The starting design was a 73-residue, three-helix minibinder that laid its first and third helices against a mostly helical surface of a nucleoside hydrolase from Mediterraneibacter. All structures were computer models, and every effect on binding was predicted from them rather than measured.

Target sequence: MVMMGGTIAMRGNVSPMGEANVTGDPEACDKVFLSGMDVTAVGLDVTMKVRLKREHMEWLNRRRSARAAKAVSFLNRALEYYWYGNQMQNYCIDDCPLHDPLAAMYAGTTGILRTETRRARVECEGTYTRGMIVTDLREHPIPGGDIHFAVEADADRAIREFLSAFWEEESNKTV

Starting binder: SSREEKIAVATSAMLATAYLGQLMKRSDREEREKIYEEAEKKIEKLRKQVEELGDEEAEELFKELRELLEEAR

The two are predicted to dock like this:
Amino acid sequence: MVMMGGTIAMRGNVSPMGEANVTGDPEACDKVFLSGMDVTAVGLDVTMKVRLKREHMEWLNRRRSARAAKAVSFLNRALEYYWYGNQMQNYCIDDCPLHDPLAAMYAGTTGILRTETRRARVECEGTYTRGMIVTDLREHPIPGGDIHFAVEADADRAIREFLSAFWEEESNKTV
Amino acid sequence: SSREEKIAVATSAMLATAYLGQLMKRSDREEREKIYEEAEKKIEKLRKQVEELGDEEAEELFKELRELLEEAR
Repeated sequence: MVMMGGTIAMRGNVSPMGEANVTGDPEACDKVFLSGMDVTAVGLDVTMKVRLKREHMEWLNRRRSARAAKAVSFLNRALEYYWYGNQMQNYCIDDCPLHDPLAAMYAGTTGILRTETRRARVECEGTYTRGMIVTDLREHPIPGGDIHFAVEADADRAIREFLSAFWEEESNKTV
Repeated sequence: SSREEKIAVATSAMLATAYLGQLMKRSDREEREKIYEEAEKKIEKLRKQVEELGDEEAEELFKELRELLEEAR
């Protein structure tokens, strides 16, 4: 199982230590961690580092395949909508982090992320910590799930993987 | 709509674009149907959240997206 959610070393985005997807239902996420399933969590630790930039789109716009024309036109419009929204709120942003797309791509292409296994639980009760993923790095950790956390991304390869469907039929490879 | 709402819409569109890419790479009909069903399920949930915001531009993005997914199915 590959999920988009959480953070173990990066700040939260809905609270100091909580990421939106995990904080939305911490009890459910804790049950998943305790389930015995093979779980990989793709969280803010990597998704904040994999960013689609205007220069990537400028490159793609010149090279996209004819059959990908509508999909690339849609992607350009979605990105302009994203950037317009940030500008309307006085944010100067010229890129877009790939949150859920990164997790979806990892399920099919395992070489874009490096994982480390950690004993973990989800904090369900704390006033300031509800939704925090609690990893225990001690030699004798608490009972919990052993979860594969994405800790590093090949950002350039991940971006090329994301775009590869739209410019060449067989190329998912990076240089 | 708020910054958070526009970011959520754009994030959904990026996820949908990832599914479009997967559909365009696969030739096996059974595999493509599974990808389409997963994409449809996730995108419909997000579209309903966007519809509640009343943002016409966002609604047009999701309408076009559904057409692209159907064409790629």

On binder helix 1, M14 and T17 sat in a hydrophobic patch around target L75, and M24 reached target R67 and F166. On helix 3, L61, L65 and L68 covered target F74, while E64 and E71 formed salt bridges with target R77 and K70.

The first mutation, L15I, changed a helix 1 leucine lying against target D100 and P101. Computed binding was essentially unaltered, and the starting design remained the parent. Isoleucine only grazed those residues, but binder K42 gained a salt bridge to target D100, which may have compensated.

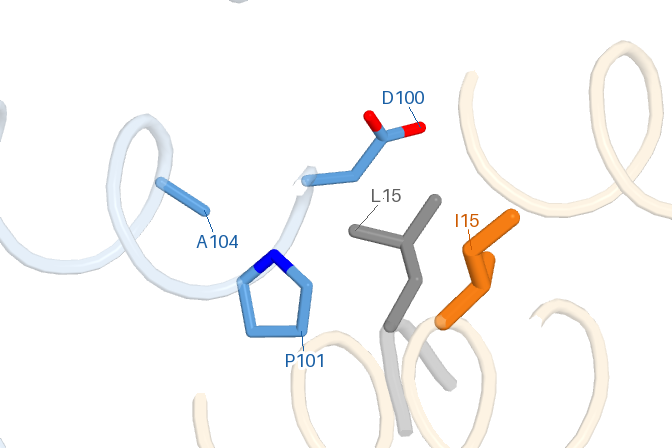
L15I, with the old side chain gray, the new one orange, and target D100, P101 and A104 blue. These views use one predicted model apiece and draw its polar contacts as dashes; the text follows the consensus of the predictions, so the two can differ.

K25R/E57I/E71D altered the salt-bridge partners of target E161 and K70, along with E57, which rested on target Y81. The predicted interaction lost strength against the parent. R25 kept its bridge but lost a hydrogen bond to target S164, and D71 seemed too short to pair with target K70. Either loss could have mattered.

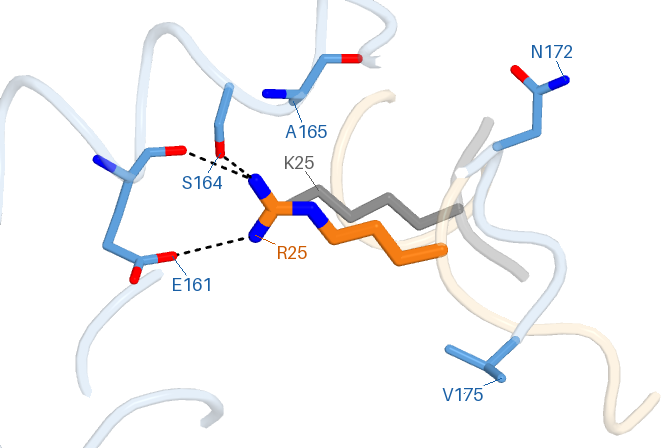
K25R beside target E161, S164 and A165.

S27E replaced a loop serine with no lasting target contact. It helped predicted binding, and this mutant became the parent. The glutamate found no steady partner either. Binder L68 newly met target A71, but that distant change offered no clear explanation.

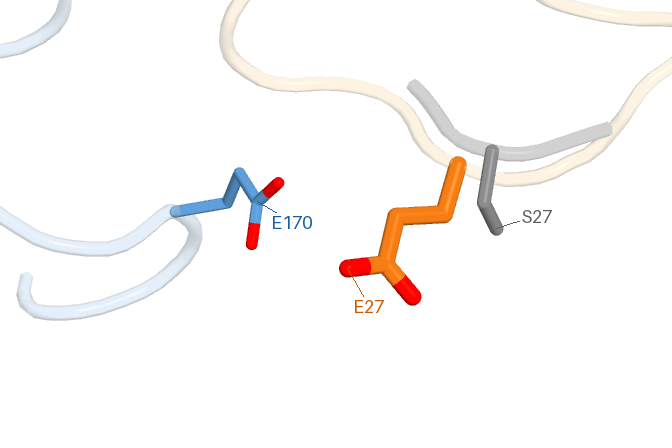
S27E with target E170.

In R3Q/A10G/E60T, the original arginine had hydrogen-bonded to target N86, the alanine had touched target Y82, and the glutamate had paired with target R77. Modelled association was on par with the parent, which was retained. All three contacts faded, perhaps offset by binder K6 and I7 settling against target Y84 and G85.

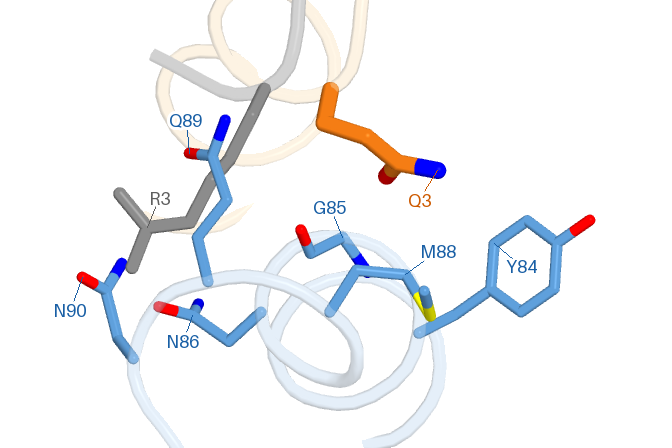
R3Q near target N86, M88 and Q89.

Y19R exchanged a helix 1 tyrosine that only brushed target A104. Computed binding was far weaker. Arginine was equally peripheral, but binder A18, Q22 and M24 lost contacts with target P101, A104 and F166, respectively. The aromatic ring may have helped seat this stretch of helix.

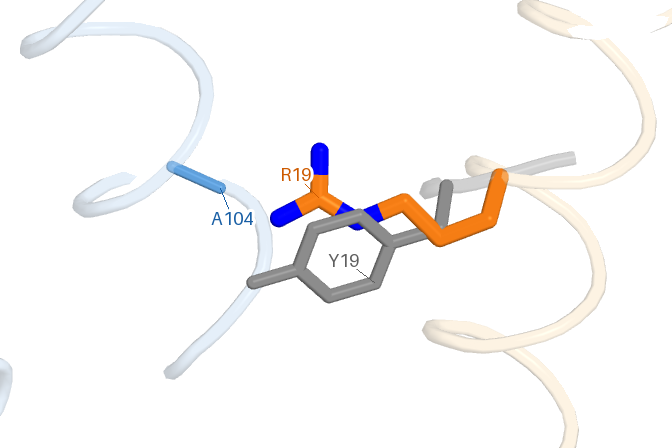
Y19R beside target A104.

K34R fell on helix 2, away from the target. The predicted interaction kept the strength of the parent, and the mutation was not carried forward. Arginine also stayed out of contact, consistent with a harmless swap of like charges.

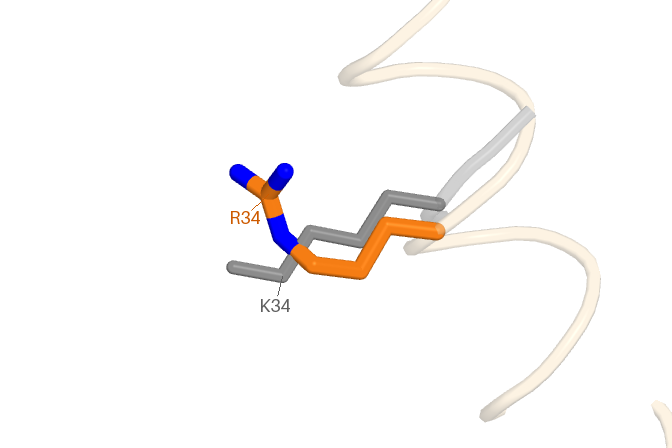
K34R, with no target residue near enough to draw.

R3Q/E40M/D55E changed the hydrogen-bond partners of target N86 and Y81, plus noncontacting E40 on helix 2. The combination hurt predicted binding. Q3 bonded to target Q89 instead, while E55 in the loop let go of target Y81, possibly because the extra methylene misplaced its carboxylate.

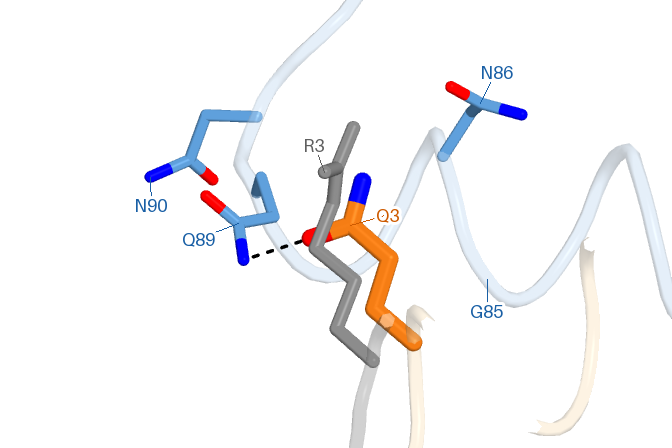
R3Q with target G85, N86 and Q89.

R3M/K34R/D55E replaced the same hydrogen-bonding residues and the remote lysine. Association was predicted to be disfavored relative to the parent. M3 lay against target G85 and M88, and E55 again had no steady partner. This cast suspicion on D55E, although it was never tried alone.

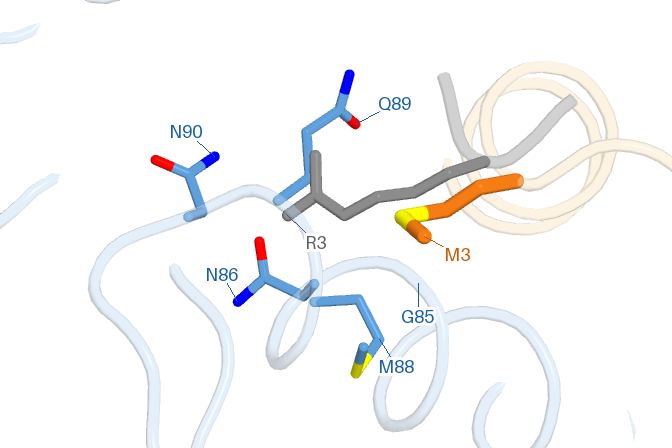
R3M near target G85, N86 and M88.

R3E/K6M/E60A substituted residues that had engaged target N86, Y81 and R77, respectively. Binding was computed to be weaker. E3 touched target M88 and Q89, and M6 spread across target Y81, Y84 and G85. That packing apparently did not repay the lost hydrogen bond and salt bridge.

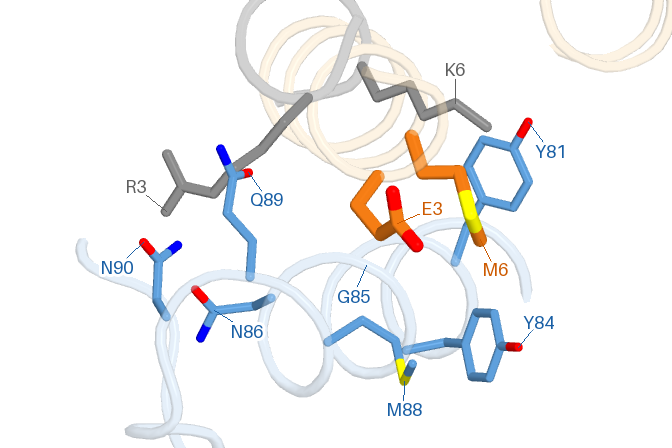
R3E and K6M with target Y81, Y84, M88 and Q89.

A58L enlarged a helix 3 alanine at the edge of target Y81. The modelled interaction lost strength against the parent. Leucine reached the ring, but binder V9 came off it and E60 lost its bridge to target R77, suggesting that the added bulk displaced its neighbors.

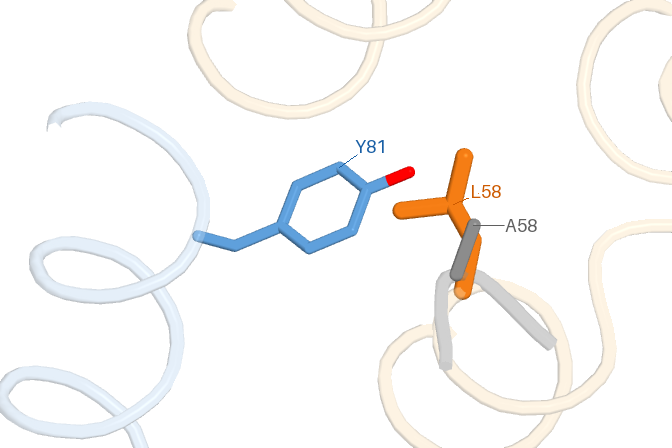
A58L beside target Y81.

L15F/M24I/L53N changed leucines near target P101 and Y81, and the methionine that lay on target R67, A68 and F166. These mutations hurt predicted binding. F15 preserved the leucine's contacts and N53 had no steady ones, while I24 lost both the packing and a backbone hydrogen bond to target R67. The shorter, branched isoleucine was a plausible cause, though not isolated.

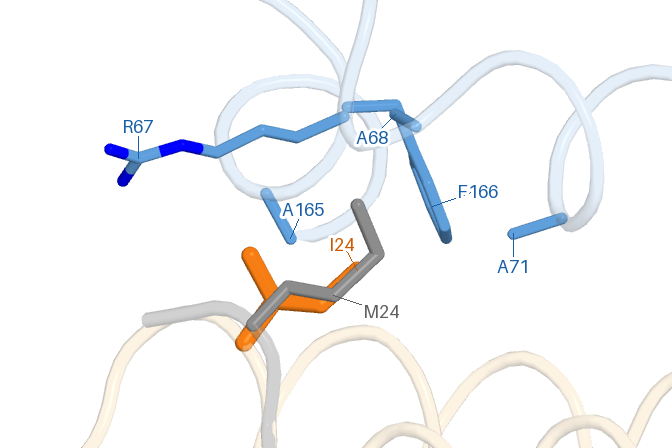
M24I among target R67, A68, A165 and F166.

K6R/T11D/Q22E lay along helix 1, where K6 had rested on target Y81, T11 had skimmed target Y82, and Q22 had bonded to the backbone of target A104. Predicted association was strongly favored over the parent, and this mutant took its place. D11 hydrogen-bonded to the backbone of target H99 and D100, E22 made a backbone-to-backbone bond with target A165, and R6 stayed on target Y81. Binder E4 also reached target N13 and V14. Backbone amides suit a carboxylate, which may have outweighed repulsion between D11 and target D100, but credit could not be divided among the mutations.

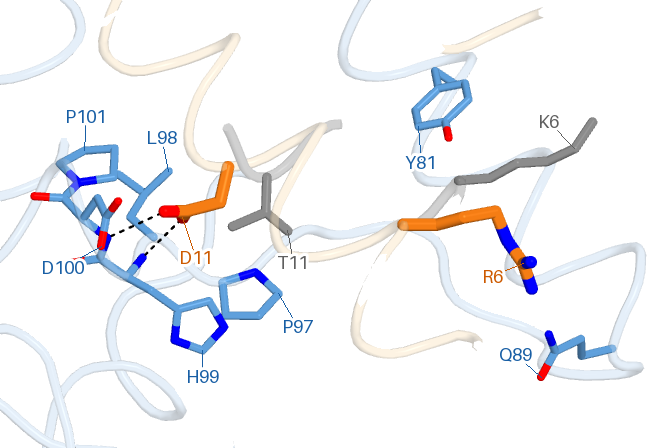
T11D and K6R with target Y81, H99 and D100.

R6P/E22Q/L61K altered the contacts to target Y81 and A165, and a leucine spanning target F74, R77 and Y81. Computed binding was much weaker. P6 still touched target Y81, but Q22 lost the backbone bond and K61 left target R77. Proline may have distorted helix 1, and lysine probably suited the aromatic patch poorly.

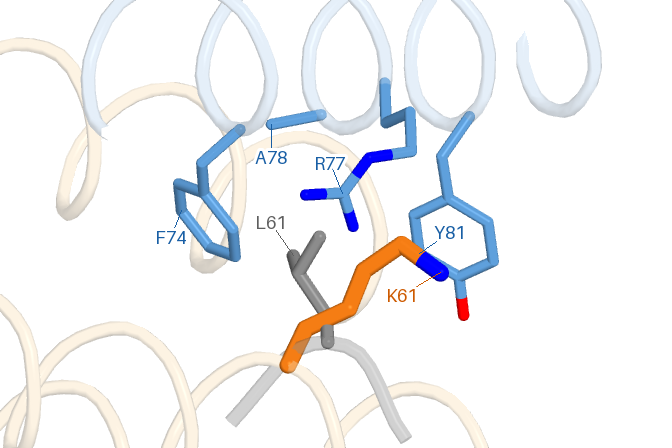
L61K among target F74, R77, A78 and Y81.

R3E/A10G/A13L replaced the arginine bonded to target N86, an alanine on target Y82, and another just short of target F74 and A78. The predicted interaction gained strength, making this the new parent. The new residues touched the target only lightly, but binder R6 gained a hydrogen bond to the backbone of target Y81 and packing against target Y84 and G85. Binder E4 lost its contacts, so the helix may have shifted. R3E and A10G had each appeared earlier in mutants that brought no gain, suggesting that context mattered.

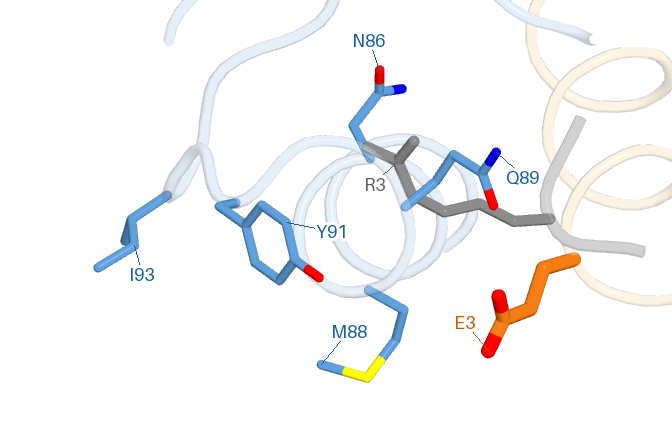
R3E near target N86, M88, Q89 and Y91.

E3R/D11N/K25N changed a glutamate loosely near target M88, the aspartate bonded to the backbone of target H99 and D100, and the lysine bonded to target S164. Together they hurt predicted binding. R3 met target M88, and N25 bonded to the backbone of target A165. N11 bonded to target D100 but lost the bond to target H99, perhaps because an amide accepts hydrogen bonds less well than a carboxylate.

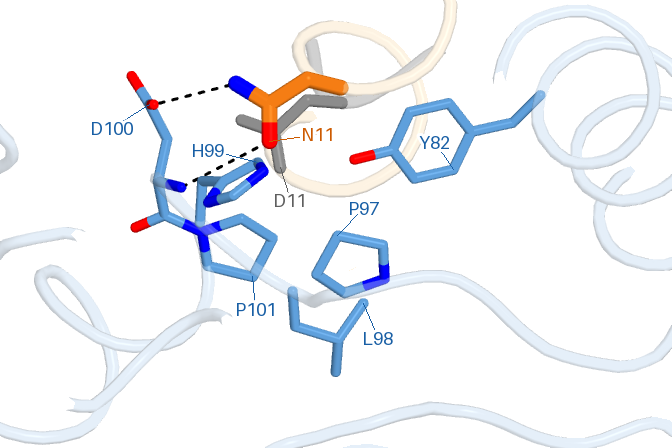
D11N with target Y82, H99 and D100.

R6K reverted the arginine that engaged target Y81, Y84 and G85. Modelled association was on par with the parent, which was kept. Lysine retained only the packing on target Y81, implying that arginine's extra contacts added little.

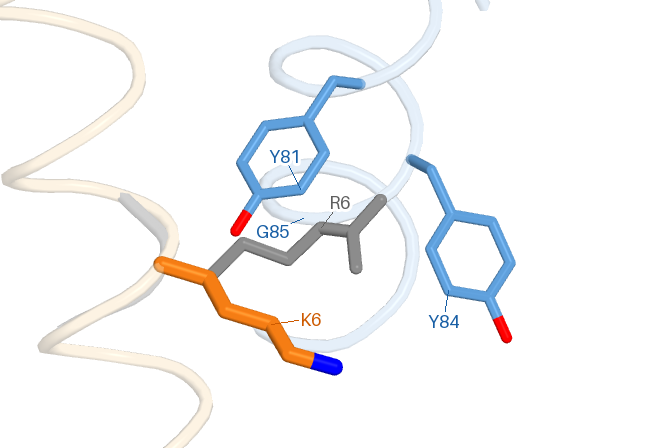
R6K beside target Y81, Y84 and G85.

The best design carried R3E/K6R/A10G/T11D/A13L/Q22E/S27E. It was predicted to bind far better than the start, with a confidently modelled interface.

Final binder: SSEEERIAVGDSLMLATAYLGELMKREDREEREKIYEEAEKKIEKLRKQVEELGDEEAEELFKELRELLEEAR

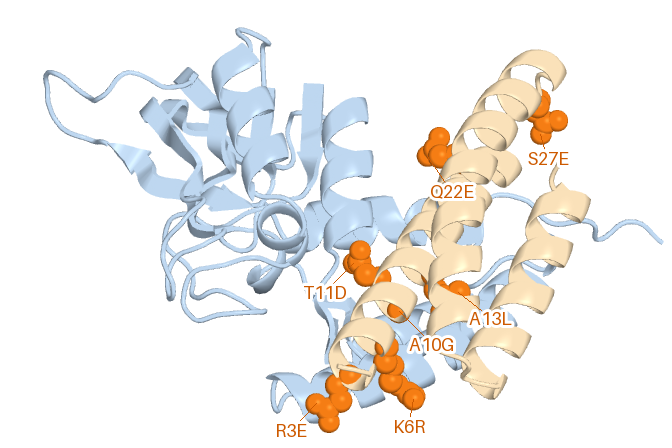
The final complex, with the target pale blue, the binder pale orange, and side chains that differ from the start as orange spheres.

Overall, the predictions favored a hydrophobic center, with binder M14 and T17 against target L75 and F162, leucines at 61, 65 and 68 over target F74, and a flexible methionine at 24 reaching target R67 and F166. Around it, they favored well-placed polar groups: D11 at the backbone of target H99 and D100, D55 at target Y81, K25 at target S164, and E64 and E71 opposite target R77 and K70. Glutamates at binder positions 22 and 27 accompanied gains, and either lysine or arginine served at 6. Many of these preferences came from combined mutations or untested contacts and remained tentative. The clearest changes to avoid were arginine in place of binder Y19 and added bulk at 58. Combined mutants also argued against proline in helix 1, charge at 61, isoleucine at 24, and changing the length of the acids at 55 and 71.